# A minibinder against a DUF935 family protein

The starting design was a 76-residue minibinder that laid its β-strands across a largely helical target, a DUF935 family protein from Betaproteobacteria, or possibly one domain of it.

Target sequence: MEMIQQILSNFRDTLPTNSKTAEAIARGASAEEIATSASAEGLHALSGALFEALEQQNATGSPGESDNSVLGALSTRLRDFRGQLPDDSATAQAIDRGAPLEEISEAAQQEGLSSLAAMLMEAEQEQARG

Starting binder: NREYLMFLDMEAFKVKGKYVVAKVFESSSGHWYARVKVYHRTPGGRLDEVADVYIAVPSERVAFRDARAKAERLLA

This is the structural model for those sequences.
């Protein structure tokens, strides 16, 4: 893809001489193979850029499927989540009183609601980006 | 929405006092990967990013175990 080639061009001067990643690029390996090699060699900026590009290809590009979609529907999702929790849960009580996202996410973490806590932390990050 | 709440592909956990969010995905080639984000929560409540890396994992079943192990190494 054009995005992959631009990423490889942007990182060209940062590659260690004789690295497995540089060899993979030179022989025309797939973006996935290059990204995997970069990860194994600690080249996390390159591997992250490549994996993000590959994720975009797999997501098939609907505008409504971004982090903004998660934040944009947050109140509805919290209401749905609330209905699945016991009334005496600290997480449920934090939701009911309208606590800030970080308080709700901390309660979720403490109660072992790992998937909910993950969603809330991603929402916190999206909110901070602004 | 219920599937999103249950996040079979995303979990949060603590490692050495930091918060970790792991997201697991399958490439179009059928290979599995995890994105591992590590955060420090400041006294003011903000999540500051400490690390954001991708790793290859052998399968979905072990992805969160491997994500935790990677976070342990990043925080060593």
């Amino acid at each position: 893809m054009e995005m992959i080639q631009q990423i490889l061009s942007n990182f060209r001067d940062t590659l260690p001489t004789n690295s497995k990643t540089a060899e993979a690029i030179a022989r025309g390996a797939s973006a996935e193979e290059i990204a995997t090699s970069a990860s194994a060699e600690g080249l996390h900026a390159l591997s992250g850029a490549l994996f993000e590009a590959l994720e975009q290809q797999n997501a098939t590009g609907s505008p409504g499927e971004s982090d903004n979609s998660v934040l944009g529907a947050l109140s509805t999702r919290l209401r749905d989540f609330r209905g699945q929790l016991p009334d005496d849960s600290a997480t449920a009580q934090a939701i009911d009183r309208g606590a800030p996202l970080e308080e709700i996410s901390e309660a979720a973490q403490q109660e072992g609601l790992s998937s909910l806590a993950a969603m809330l932390m991603e929402a916190e990050q999206e909110q901070a980006r602004g | 929405n219920r599937e999103y709440l249950m996040f079979l592909d995303m979990e949060a956990f603590k490692v050495k006092g930091k918060y970790v969010v792991a997201k697991v995905f399958e490439s179009s080639s059928g290979h599995w990967y995890a994105r591992v984000k590590v955060y420090h929560r400041t006294p003011g409540g903000r999540l500051d990013e400490v690390a954001d890396v991708y790793i290859a994992v052998p399968s979905e079943r072990v992805a969160f175990r491997d994500a935790r192990a990677k976070a342990e190494r990043l925080l060593a």

The binder's first strand hydrogen-bonded through its backbone to target S114 and S115, while binder M10, A12 and V21 gathered around target A118. Charged and polar side chains met the target's many glutamates, and binder F25, Y33 and Y54 lay against target F51.

All structures and binding effects here, however plausible, were computed rather than measured. Each variant was made from the parent, the best design up to that point, and its swaps were carried forward only if it was predicted to bind better.

## R35M

For this binder, R35M was predicted to hinder binding. Binder R35, on the third strand, had formed a salt bridge with target E52, and the variant could not be placed reliably. Methionine is long but uncharged, so the lost charge pairing was the likely cause.

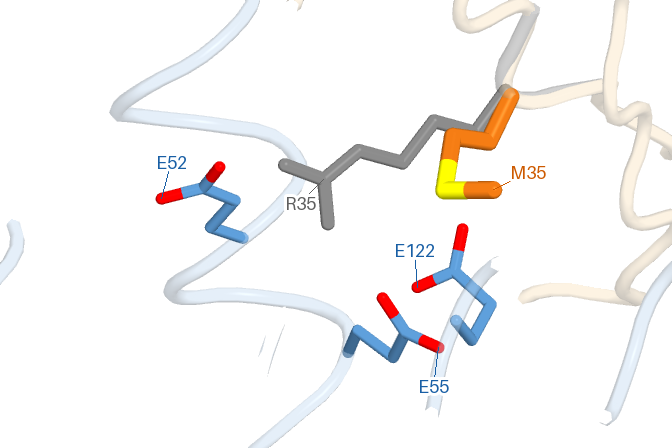
R35M near target E52, E55 and E122, with the old side chain gray, the new one orange and target residues blue. Only one of the repeated predictions is pictured each time, with dashes for its possible hydrogen bonds; the discussion ignores those that don't recur across predictions.

## V53N

V53N left the binder's modelled hold on the target about as it was. Valine on the fourth strand had rested against target H44, and asparagine kept that contact while adding a hydrogen bond. The cost of drawing an amide out of water may have offset the new bond.

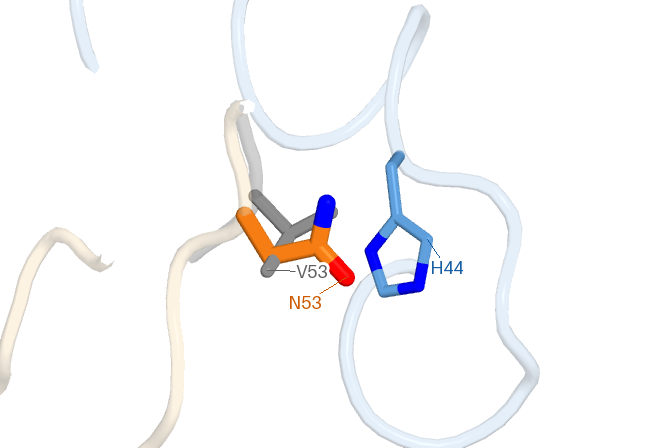
V53N beside target H44.

## L5N and R35Y

The sequence containing L5N and R35Y was predicted to bind more loosely. Binder L5, on the first strand, had made no lasting contact, whereas R35 had paired with target E52. No dependable arrangement emerged. Losing the arginine's charge was again a plausible cause, although the asparagine could have contributed.

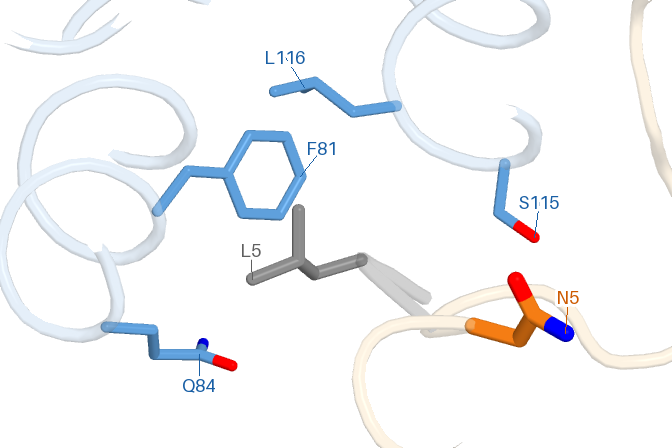
L5N laid onto the parent's pose, near target F81, Q84, S115 and L116.

## G45Q

The model estimated that G45Q diminished binding. Binder G45, on the fourth strand, had only grazed target E102 and E124, and the variant's position was uncertain. Those faint contacts do not explain the loss, though glycine may have allowed a backbone shape that glutamine disfavors.

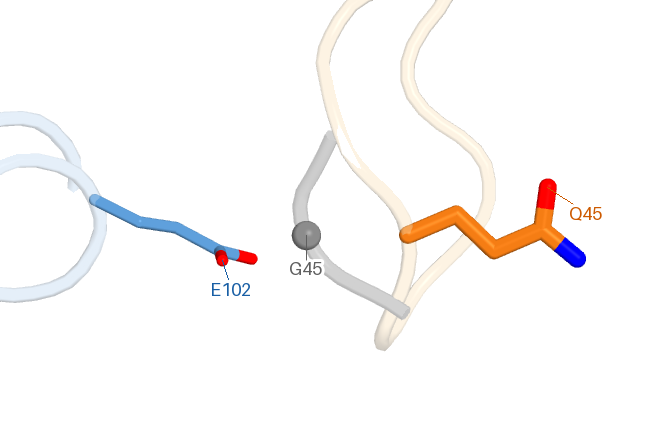
G45Q near target E102.

## F13L and K14R

For F13L with K14R, binding was expected to fall sharply. On the first strand, binder F13 had brushed target Q109, and K14 had formed a salt bridge with target E106. The variant found no convincing placement. Arginine preserves the charge and leucine remains hydrophobic, so the contacts offered no clear reason to blame either swap.

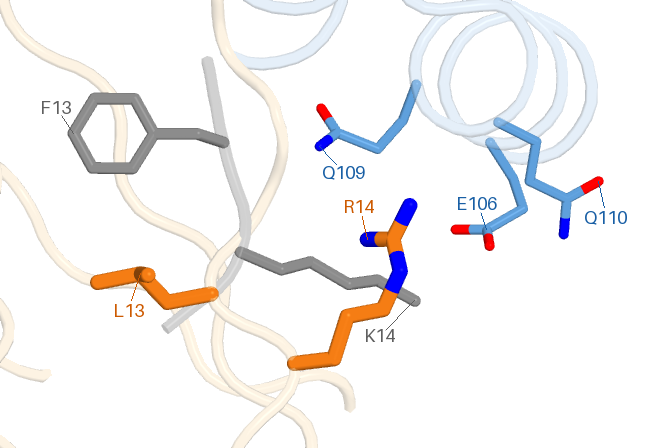
K14R and F13L laid onto the parent's pose, near target E106, Q109 and Q110.

## R41D

Next to the parent, the R41D variant was predicted to bind far worse. From the third strand, binder R41 had touched target E102, hydrogen-bonded to S105 and formed a salt bridge with E124. The variant had no well-defined binding position, probably because a short, negative side chain now faced an acidic patch.

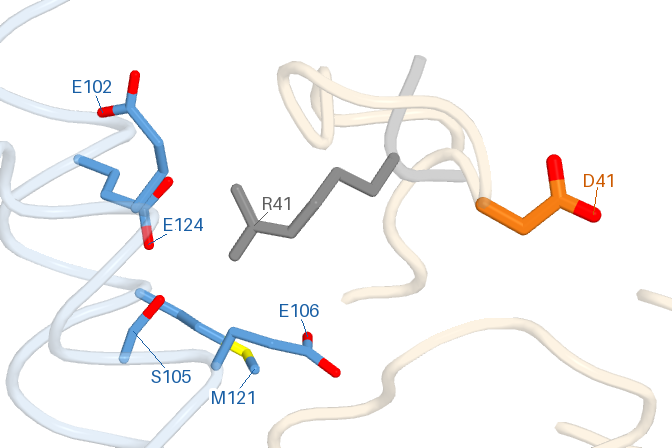
R41D laid onto the parent's pose, near target E102, S105, E106 and E124.

## F13L and Y33M

For this binder, F13L with Y33M was predicted to hinder binding severely. Binder Y33, on the third strand, had hydrogen-bonded to target E32 and T36 while leaning on F51. Methionine offers neither the hydroxyl nor the ring, and no reliable complex formed in the model. F13L had also appeared in an earlier large loss, so the blame could not be divided.

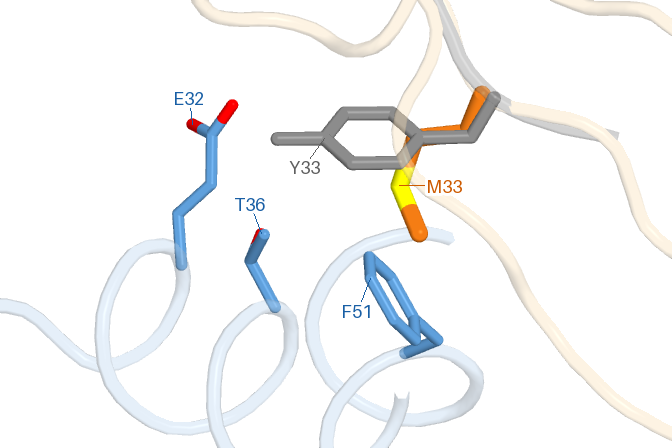
Y33M laid onto the parent's pose, near target E32, T36 and F51.

## E11D and K70R

E11D with K70R left the predicted hold essentially unchanged. On the first strand, binder D11 hydrogen-bonded to target S114, which glutamate had simply touched. On the binder's helix, position 70 skimmed target H44 as either lysine or arginine. Binder R41 gained a salt bridge with target E106, but binder M10 lost its backbone bond to target S115, so these small changes may have cancelled.

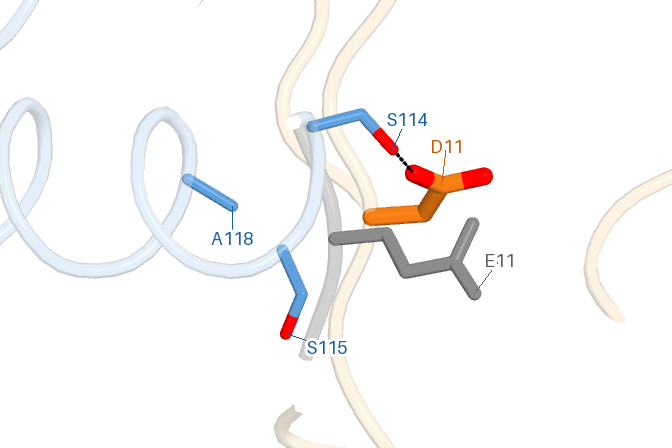
E11D near target S114, S115 and A118.

## Y33L and Y39R

The sequence containing Y33L and Y39R was expected to bind far more loosely. Leucine could not reproduce the hydrogen bonds from binder Y33 to target E32 and T36. Along the same strand, binder Y39 had bonded to target E122 and rested on Q125. The variant could not be positioned with confidence. Losing Y33 again accompanied a large drop, but its role was not isolated.

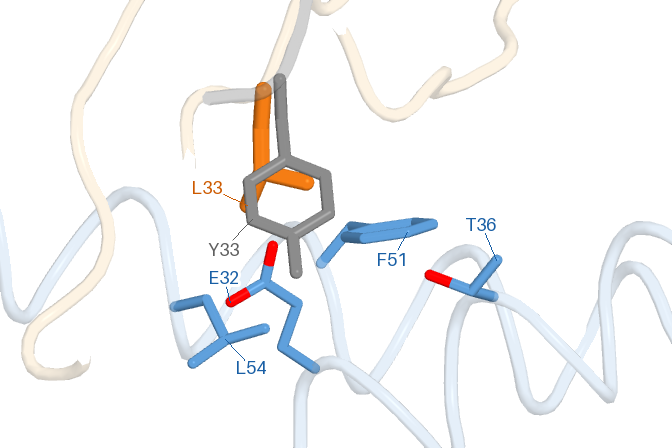
Y33L near target E32, T36, F51 and L54.

## Y19D

The model estimated that Y19D boosted binding. Binder Y19, on the second strand, had hydrogen-bonded to target E106 and lain against M121. Aspartate kept the M121 contact and bonded to target Q109 instead. Binder R41 gained a salt bridge with target E106, and binder F7 reached target R77. Removing the bulky ring may have let neighboring charges rearrange favorably. This variant became the parent.

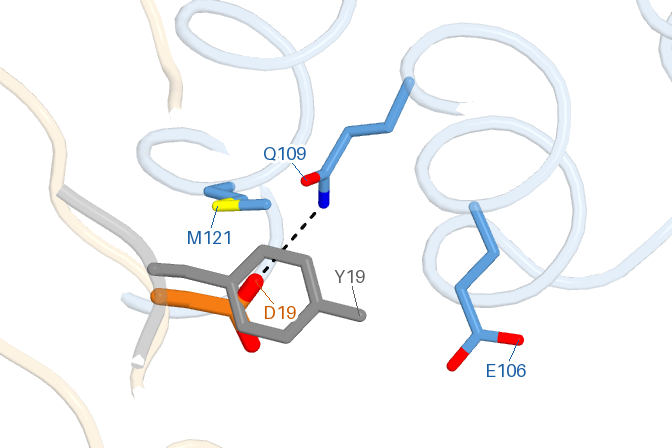
Y19D among target E106, Q109 and M121.

## E3R and K14R

For E3R with K14R, binding was expected to rise greatly. In the binder's N-terminal loop, E3 had lacked a steady partner, but R3 formed a salt bridge with target D67 and bonded to the backbone of target E65. Binder K14, which in this parent only grazed target Q109, gave way to an arginine paired with target E106.

The binder also shifted. Its R2 made a backbone bond with target A59 and its Y4 engaged target E32, while its F7 left target R77, F81 and M119. Both new arginines plausibly suited the acidic surface, and neither could take sole credit. Both swaps were carried forward.

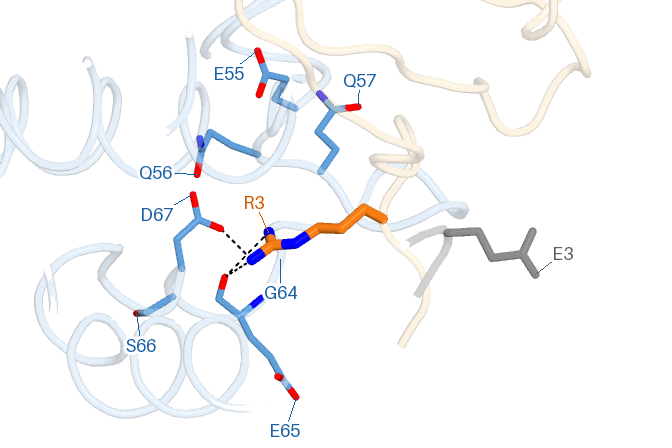
E3R with the old binder laid onto the new pose, near target E65, S66 and D67.

## R3E and V36I

Next to the parent, the variant with R3E and V36I was predicted to bind far worse. The restored glutamate found no steady partner, and binder R2 and Y4 lost their contacts with target A59 and E32. Binder position 36, on the third strand, stayed clear of the target as either residue. Release of the N-terminus may explain the drop, though isoleucine could have acted through the fold.

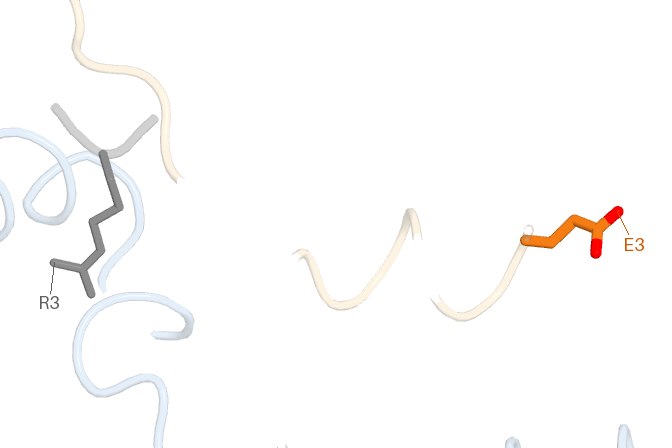
R3E with the old binder laid onto the new pose, and no target residue close enough to be drawn.

## R3E and V24L

For this binder, R3E with V24L was predicted to help binding. The N-terminus again gave up its earlier contacts, but this time it settled elsewhere. Binder E3 bonded to the backbone of target A31 and E32, despite the latter's like charge, and its own backbone bonded to target Q57. Binder Y4 met target N58, while binder L5 lay against target F51 and paired backbones with target L54.

Binder position 24, on the second strand, had no lasting target contact before or after. Since R3E had just accompanied the opposite result, the companion swaps apparently mattered, perhaps by altering the fold. This variant became the parent.

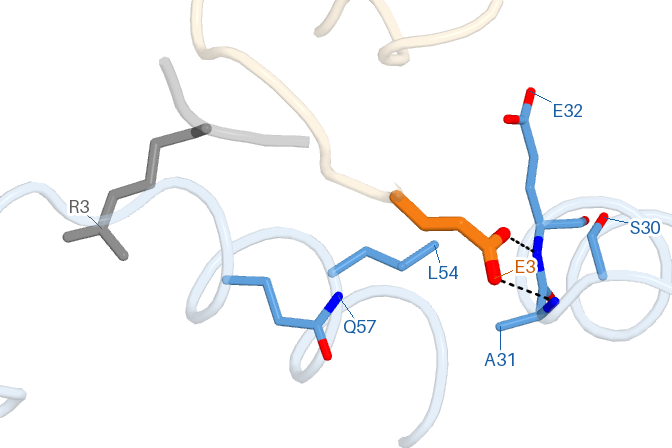
R3E with the old binder laid onto the new pose, near target S30, A31, E32 and Q57.

## F25Y

F25Y left the computed hold about where it was. In this parent, the second-strand ring of binder F25 rested against target E55. Tyrosine kept that contact and added a hydrogen bond to it, which may merely have replaced a bond to water.

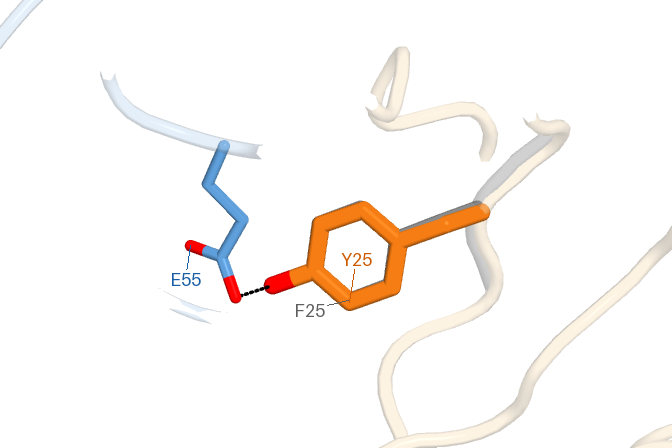
F25Y beside target E55.

## A12P and K70E

The sequence containing A12P and K70E was predicted to bind much more loosely. Binder A12 had bonded through its backbone to target S114 and nestled against A117 and A118, while binder K70 had hardly reached target H44. The variant's placement was unresolved. Proline lacks a backbone NH and distorts strands, making it the likelier culprit, although the charge reversal may have added to the loss.

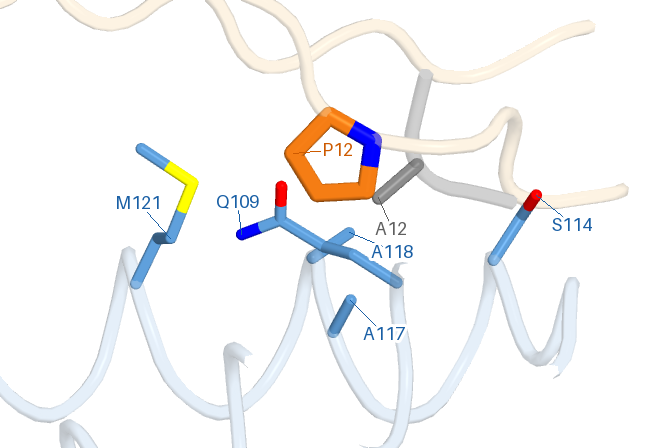
A12P near target S114, A117, A118 and M121.

## A12I and L47T

The model estimated that A12I with L47T greatly diminished binding. Binder I12 touched more of the target, including Q109 and M121, but the backbone-to-backbone bond with target S114 disappeared. So did the bonds from binder M10 to target S115 and binder D19 to target Q109. On the fourth strand, binder T47 kept leucine's contact with target M121 but lost E124. Isoleucine may have wedged the first strand away, though the swaps were not tested separately.

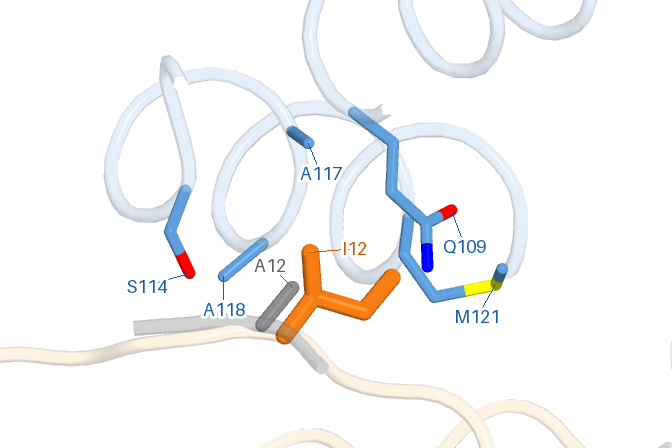
A12I near target Q109, S114, A117, A118 and M121.

## R35Y

For R35Y, binding was expected to fall. Binder R35 had formed salt bridges with target E52 and E55 in this parent, whereas tyrosine made no steady contact. Binder K37 also lost its salt bridge with target E122. As with methionine, a neutral side chain seemed a poor match for these glutamates. The parent was retained.

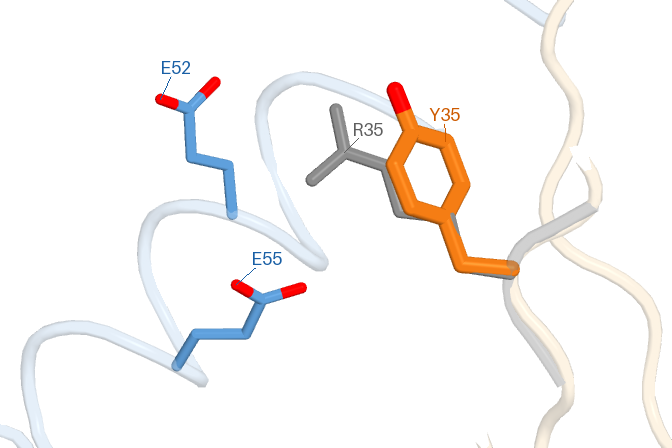
R35Y near target E52 and E55.

## The final design

The best design was the variant made with R3E and V24L. It differed from the start by K14R, Y19D and V24L, since position 3 had returned to glutamate. It was predicted to bind far better than the starting design, and its interface was modelled with confidence.

Final binder: NREYLMFLDMEAFRVKGKDVVAKLFESSSGHWYARVKVYHRTPGGRLDEVADVYIAVPSERVAFRDARAKAERLLA

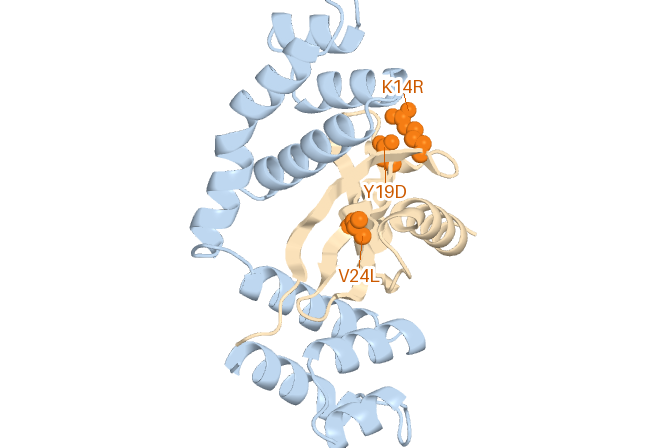
The final complex, with the target pale blue, the binder pale orange and side chains that differ from the start as orange spheres.

## What the target wants from a binder

The predictions favor positive side chains facing the target's glutamates. The clearest cases were binder R35, opposite target E52 and E55, and binder R41, opposite target E124. Binder R14 paired with target E106, and binder K23 and K37 with target E122. Neutral residues at 35 and an acid at 41 are best avoided. Charge preference was local, however, since a short aspartate at binder position 19, bonded to target Q109, was favored over tyrosine.

The models also favor a close backbone fit from binder M10 and A12 to target S115 and S114, with hydrophobic M10, V21 and L47 covering target A118, M119 and M121. Small alanine at 12, tyrosine at 33 and phenylalanine at 13 appear worth keeping, although each was changed only alongside another swap. Replacing binder G45 with glutamine was also disfavored.

Finally, the predictions favor an anchored N-terminus, whether through binder R3 reaching target D67 or through binder E3, Y4 and L5 settling near target A31, N58 and F51. Extra hydrogen bonds from binder positions 25 and 53 brought no clear predicted gain.